# Minibinder design against a putative pyridoxamine 5'-phosphate oxidase domain protein

Target, from Desulfomicrobiaceae (possibly one domain of the protein): MSDFVDTDVRTRALALMGAERSAVLALCHEGRPRCFQMAVALEAEGRRVYLATSQDSSKYSMLLACPWVCLFFSTARNRDSDPQHAATLEVQGVIEPVAGAHKLQARQLLVARHGALEQFLCNPGTRILAVRMTRLVLTERFQQVAVLDVDS

Starting 71-residue binder: GPEERERELEEARVQIEELAREVGEEHPGAGRNELMEPFLAKLTERFTEEELDEDVQAIALKAFLEMLRAA

The two are predicted to dock like this:
């Protein structure tokens, strides 16, 4: 029973991540929270979420100092009905570098999802990072919460 | 120096554009999702991991996207 529920949560979480092209990145810097809206792309295997930032950004240096992050996805669209109908997904995870050929594949996935960012993604000063998902917290239908711990 | 690096990148650009063209020709009718893997295979056959640095990967992405638009 619990395994069936975990499978259902993963399927719905992955679907939400596949449908939502951006997320809020939450990070901790010097004991204080910071949040940034990020263009994201889900890895094909569904284990990591890719994002990009300039190597010169304060965001990049903060992530190198503390790689524990959260990505927050929401289906809300500023509608009166959103509290009852919108879903949210908190993806807890760890920032990792992307190596070798996977880096180019990640850039391509990001361009495919975010065509307007092509020049940014083709810039060699742009760094590709992955969030390795460790825990998923899905909230649906007004406070119906499901939690999945993700095996490494 | 800087002049040598520019020549290296221009040489890489020419080679990578040819690899992208080859992939497009070898996979007629294929879309983006079907072309990236064979393109990566050609890149890793031609270039070492050290040679595929951030500059060269930026060139490679641009060449891949231009190949897709030409199709």
């Amino acid at each position: 029973m619990s395994d069936f529920v975990d499978t259902d949560v993963r399927t719905r979480a992955l679907a939400l991540m596949g449908a939502e092209r951006s997320a809020v990145l939450a990070l901790c810097h010097e004991g204080r929270p910071r949040c940034f809206q990020m263009a994201v792309a889900l890895e094909a295997e569904g284990r990591r979420v890719y994002l990009a930032t300039s190597q010169d950004s304060s965001k990049y240096s903060m992530l190198l100092a503390c790689p524990w992050v959260c990505l927050f996805f929401s289906t809300a669209r500023n509608r009166d009905s959103d509290p009852q109908h919108a879903a949210t997904l908190e993806v807890q995870g760890v920032i990792e570098p992307v190596a070798g050929a996977h880096k180019l594949q990640a850039r391509q996935l990001l361009v495919a999802r975010h065509g307007a960012l092509e020049q940014f993604l083709c810039n060699p000063g742009t760094r590709i990072l992955a969030v390795r998902m460790t825990r998923l917290v899905l909230t649906e239908r007004f406070q119906q919460v499901a939690v999945l711990d993700v095996d490494s | 120096g800087p002049e040598e690096r520019e020549r290296e990148l221009e040489e890489a650009r020419v080679q990578i554009e040819e690899l992208a063209r080859e992939v497009g020709e070898e996979h007629p009718g294929a879309g983006r999702n079907e072309l990236m893997e064979p393109f990566l295979a050609k890149l890793t056959e031609r270039f070492t991991e050290e040679e595929l640095d951030e500059d060269v990967q930026a060139i490679a992405l641009k060449a891949f996207l231009e190949m897709l638009r030409a199709a």

The target site comprised a helical stretch from G100 to V111, helical residues E118, L121 and C122, loop residues including P124, and a strand carrying R127. The binder faced it with helices 2 and 3. Below, positions 32 to 69 are the binder's, and those from 100 upward are the target's. All structures and binding effects here come from computation, not measurement.

Each round tested one mutation against the best design so far, which changed only where stated.

## Contacts around target Q108

Round 1 changed R to V at position 32, where the helix 2 arginine lay against Q108 and A112. With valine, the complex was predicted to be less stable. No reliable binding arrangement emerged, perhaps because valine was too short to span the gap.

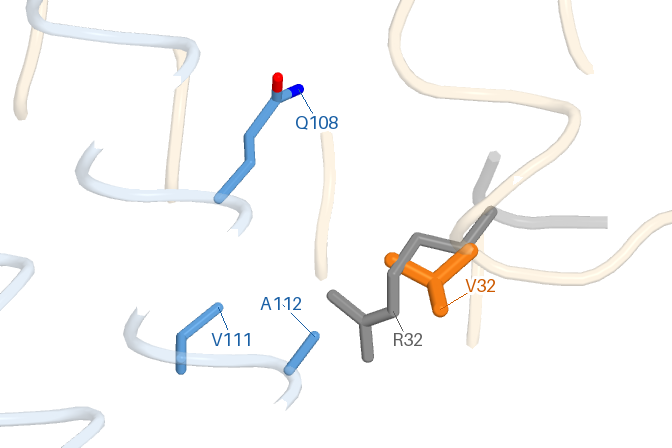
R to V at binder position 32 near target Q108, V111 and A112, with the old side chain gray, the new one orange and target residues blue. Only one of the repeated predictions is pictured each time, with dashes for its possible hydrogen bonds; the text counts only contacts that most of the models share.

Round 2 changed F to Y at position 64, whose ring on helix 3 rested on Q108. Predicted affinity stayed about the same. Tyrosine kept that contact, although R32 lost Q108 and A112. The site apparently tolerated a hydroxyl on the ring.

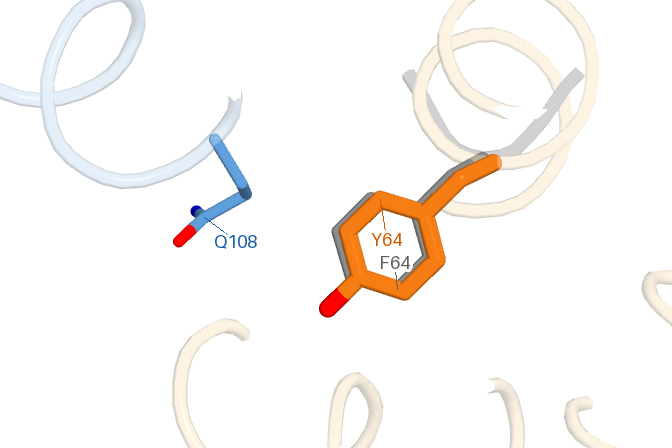
F to Y at position 64, beside target Q108.

## The basic patch and target P124

Round 3 changed E to V at position 54. This helix 3 glutamate formed salt bridges with K103 and R107 and packed against K103 and R127. The computed verdict was strongly unfavorable. The binder could not be placed with confidence, plausibly because nothing now offset these three positive side chains.

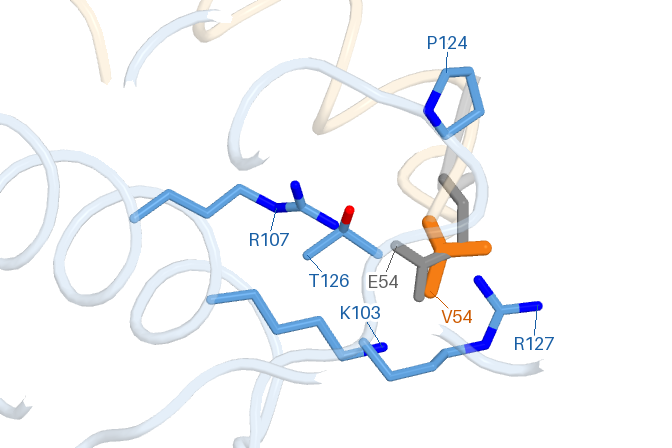
E to V at position 54, with target K103, R107 and R127.

Round 4 changed D to A at position 55, where aspartate only grazed P124. Afterward, modelled affinity was essentially unchanged. Alanine grazed P124 too, and A58 gained contact with C122. The aspartate seemed to contribute little in this design.

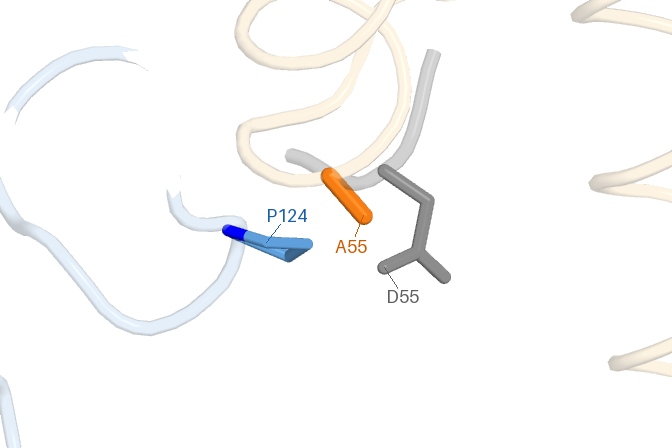
D to A at position 55, beside target P124.

Round 5 changed E to F at position 54, replacing the glutamate paired with K103 and R107. The complex was expected to be far less stable. Again no dependable arrangement was found, suggesting that hydrophobic bulk could not substitute for negative charge.

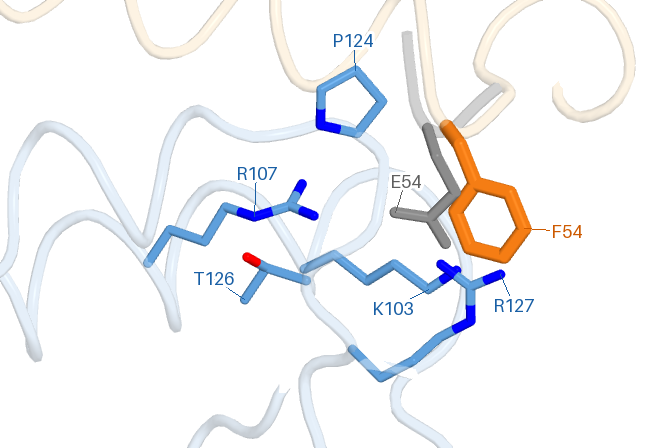
E to F at position 54, with target K103, R107 and R127.

## Helix 2 and the following loop

Round 6 changed M to F at position 36, where methionine packed against L104 and Q108. Predicted affinity went up, and this became the best design so far. Phenylalanine kept both contacts and added Q105. E37 gained a hydrogen bond to Q105 and A58 reached C122, while F39, L40 and L61 lost contact with L104. The broad, rigid ring probably covered this part of the target helix better.

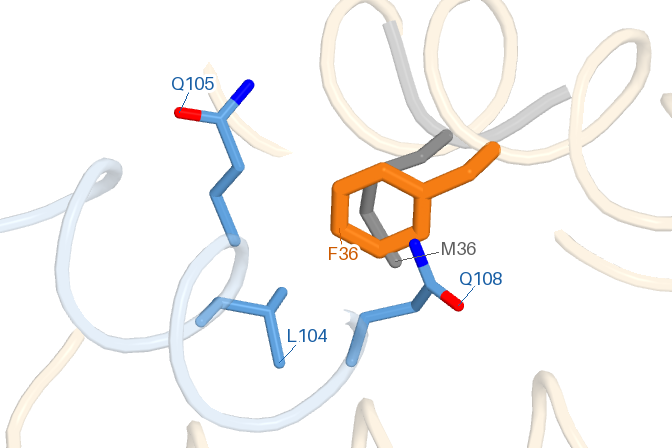
M to F at position 36, with target L104, Q105 and Q108.

Round 7 retried R to V at position 32, now alongside F36. Here arginine hydrogen-bonded to Q108 and packed against Q108 and A112. The modelled verdict was unfavorable. Valine hardly reached Q108, and F64 lost its contact there too, consistent with a need for length at position 32.

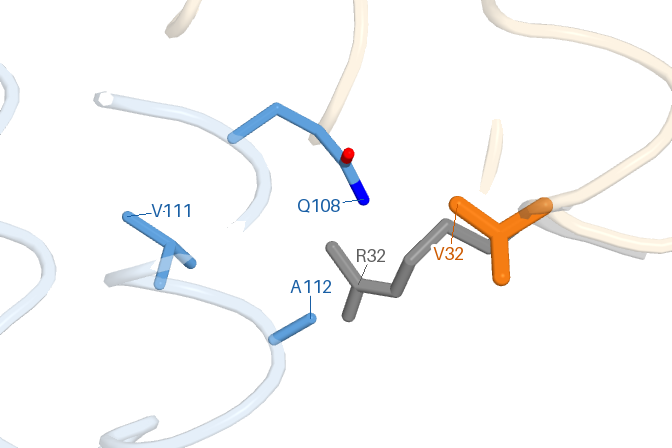
R to V at position 32 in the F36 design, with target Q108 and A112.

Round 8 changed E to L at position 49, a loop glutamate that only brushed G100 and A101. After this mutation, predicted affinity was lower. Leucine brushed the same residues, so the contacts did not explain the drop.

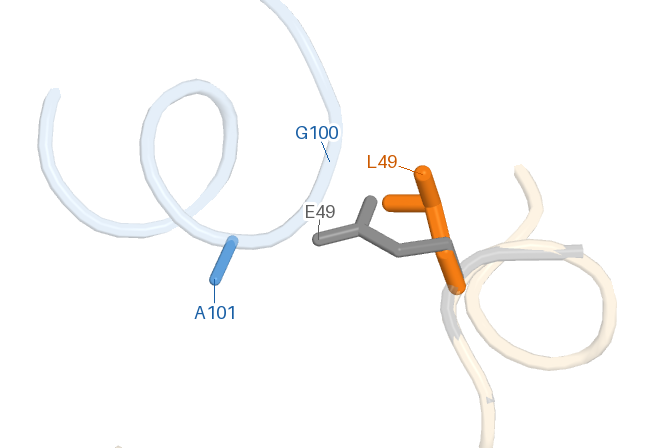
E to L at position 49, near target G100 and A101.

Round 9 changed E to N at position 37, where glutamate hydrogen-bonded to Q105. The computed complex was about as stable as before. Asparagine only skimmed Q105, suggesting that the bond was worth little.

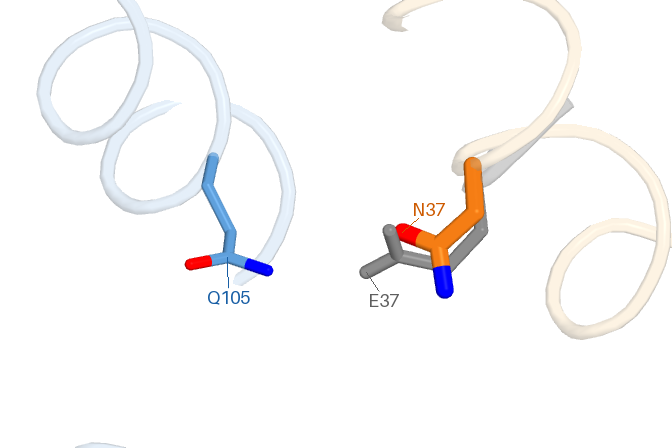
E to N at position 37, beside target Q105.

Round 10 changed E to A at position 37, removing the same partner of Q105. Predicted affinity held roughly level. Alanine made no consistent target contact, further evidence that the hydrogen bond was dispensable.

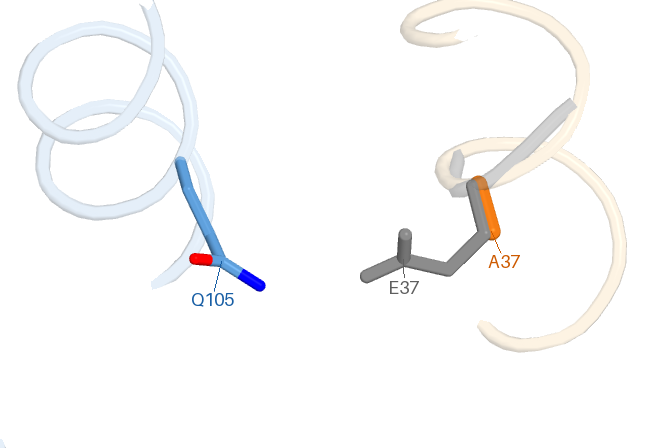
E to A at position 37, beside target Q105.

Round 11 changed R to I at position 32, replacing the arginine that touched A112 and hydrogen-bonded to Q108. The prediction was unfavorable for binding. Isoleucine packed against Q108 but lacked the hydrogen bond and the A112 contact, and F64 lost Q108. Like valine, it probably had too little reach and polarity.

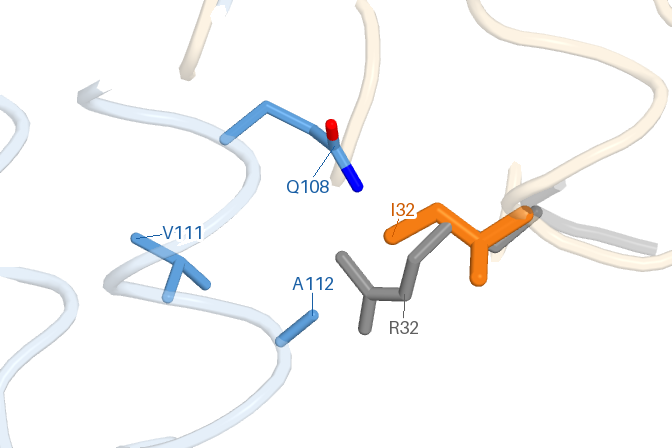
R to I at position 32, with target Q108 and A112.

Round 12 changed E to G at position 49, the loop residue lightly touching G100 and A101. Modelled affinity was much lower, and no trustworthy placement was found. Glycine may have loosened the loop. Since leucine also fared worse, glutamate's charge or polarity may have mattered, for instance near the start of the target helix.

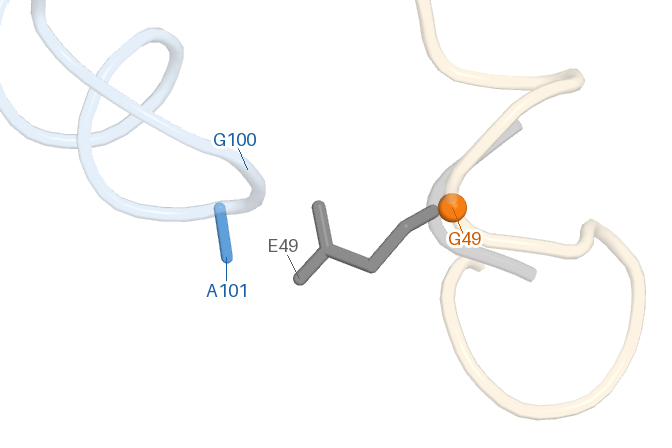
E to G at position 49, near target G100 and A101.

Round 13 changed E to M at position 37, again replacing the hydrogen-bond partner of Q105. The complex was predicted to be far less stable. Methionine scarcely met Q105, L40 gained Q105, D55 gained P124, and F64 lost Q108. Because asparagine and alanine were tolerated, the missing bond was an unlikely cause. The long hydrophobic side chain may instead have disturbed nearby packing.

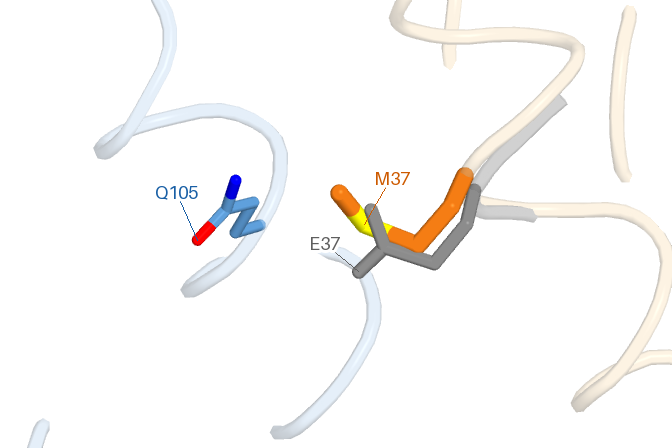
E to M at position 37, beside target Q105.

## Helix 3 along the target helix

Round 14 changed A to R at position 60, where alanine sat against L104. Predicted affinity fell sharply. No credible binding arrangement emerged. Arginine was probably too large for the space, and it brought positive charge near R107.

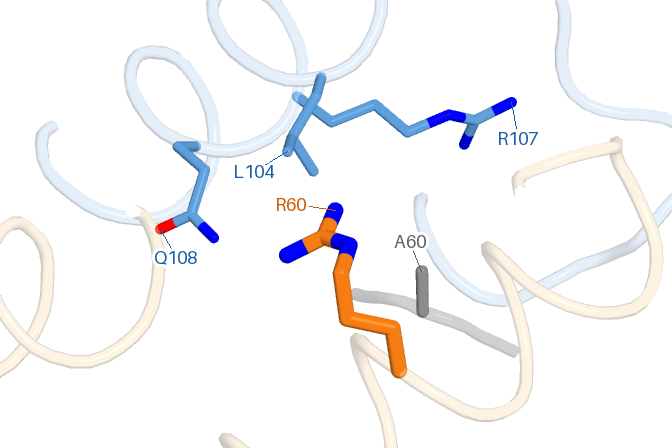
A to R at position 60, with target L104, R107 and Q108.

Round 15 changed F to M at position 64, replacing the ring that lay on Q108. The computed verdict was strongly unfavorable. Methionine still touched Q108, while R32 lost A112 and D55 gained P124. These shifts explained little, but the tolerance of tyrosine in round 2 suggested that an aromatic ring mattered.

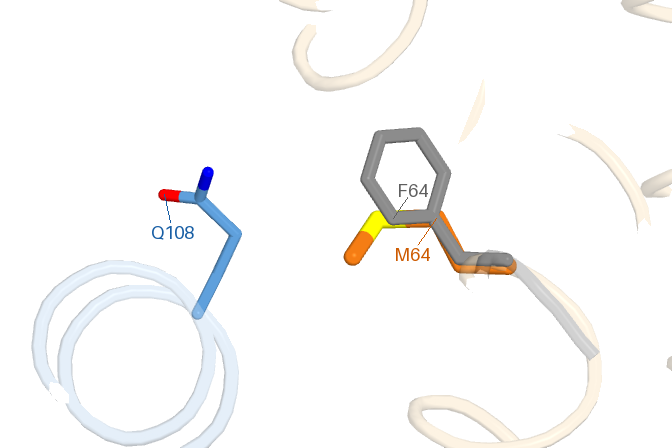
F to M at position 64, beside target Q108.

Round 16 changed E to D at position 54, where glutamate formed salt bridges with K103 and R107 and packed against K103 and R127. Modelled affinity was higher, so D54 joined F36 in the best design so far. Aspartate kept both salt bridges, added one to R127 and touched P124, although A58 lost C122 and A60 lost L104. Unlike valine and phenylalanine, it preserved the charge, and its shorter side chain apparently fitted the patch better.

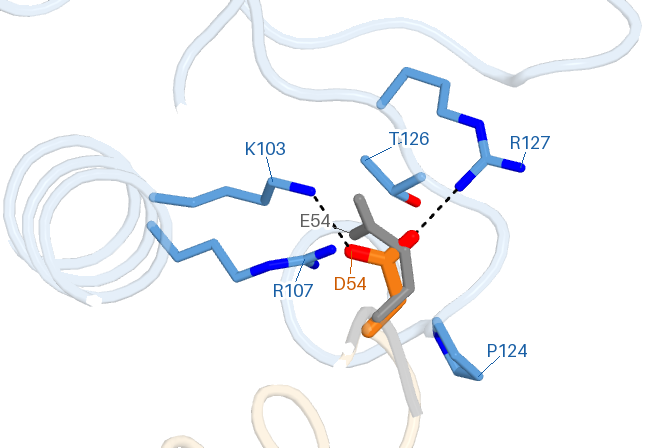
E to D at position 54, with target K103, R107, P124 and R127.

Round 17 changed Q to T at position 57. Glutamine hydrogen-bonded to the backbone of G100 and L104 and packed against K103 and L104. With threonine, the complex was predicted to be more stable, and the mutation was kept. Threonine retained the packing and hydrogen-bonded to R107 instead. F39 and L40 regained L104 and L52 reached G100, while R32 lost A112 and D54 lost its P124 contact and R127 salt bridge. The smaller residue may have let the binder settle closer around L104.

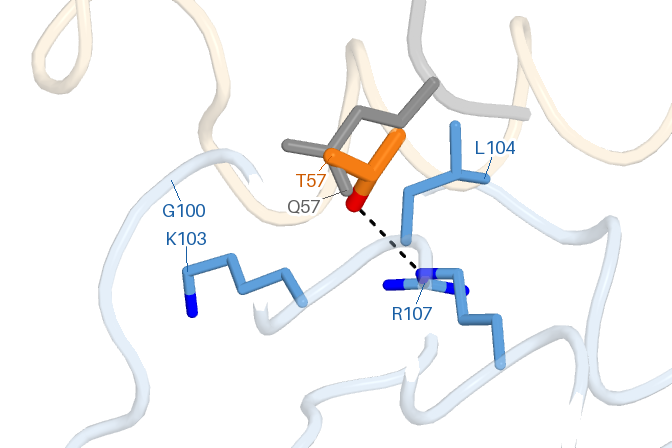
Q to T at position 57, with target G100, K103, L104 and R107.

## The resulting interface

The best design overall carried M to F at position 36, E to D at position 54 and Q to T at position 57. It was predicted to bind far better than the start, with a confidently modelled interface.

Final binder: GPEERERELEEARVQIEELAREVGEEHPGAGRNELFEPFLAKLTERFTEEELDDDVTAIALKAFLEMLRAA

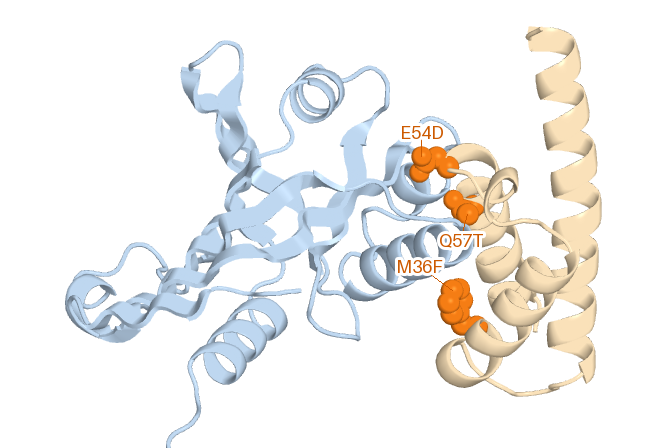
The final complex, with the target pale blue, the binder pale orange and side chains that differ from the start as orange spheres.

## What the target wants from a binder

The predictions favored hydrophobic cover over target L104, with phenylalanine at binder position 36 also spanning Q105 and Q108. F39, L40, T57 and A60 completed that cover. At the basic patch of K103, R107 and R127, they favored an acid at position 54, preferably aspartate, with a small polar threonine at 57 bonding to R107. Farther along helix 3, L61 packed against V111, L121 and C122, and R69 paired with E118, though neither was varied.

The predictions also favored keeping arginine at 32, glutamate at 49 and an aromatic ring at 64, even though F64 showed no clear target contact in the final model. Position 55 tolerated alanine when tested, and 37 tolerated alanine or asparagine. They argued against hydrophobic residues at 54, branched hydrophobic ones at 32, leucine or glycine at 49, methionine at 37 or 64, and a bulky positive side chain at 60.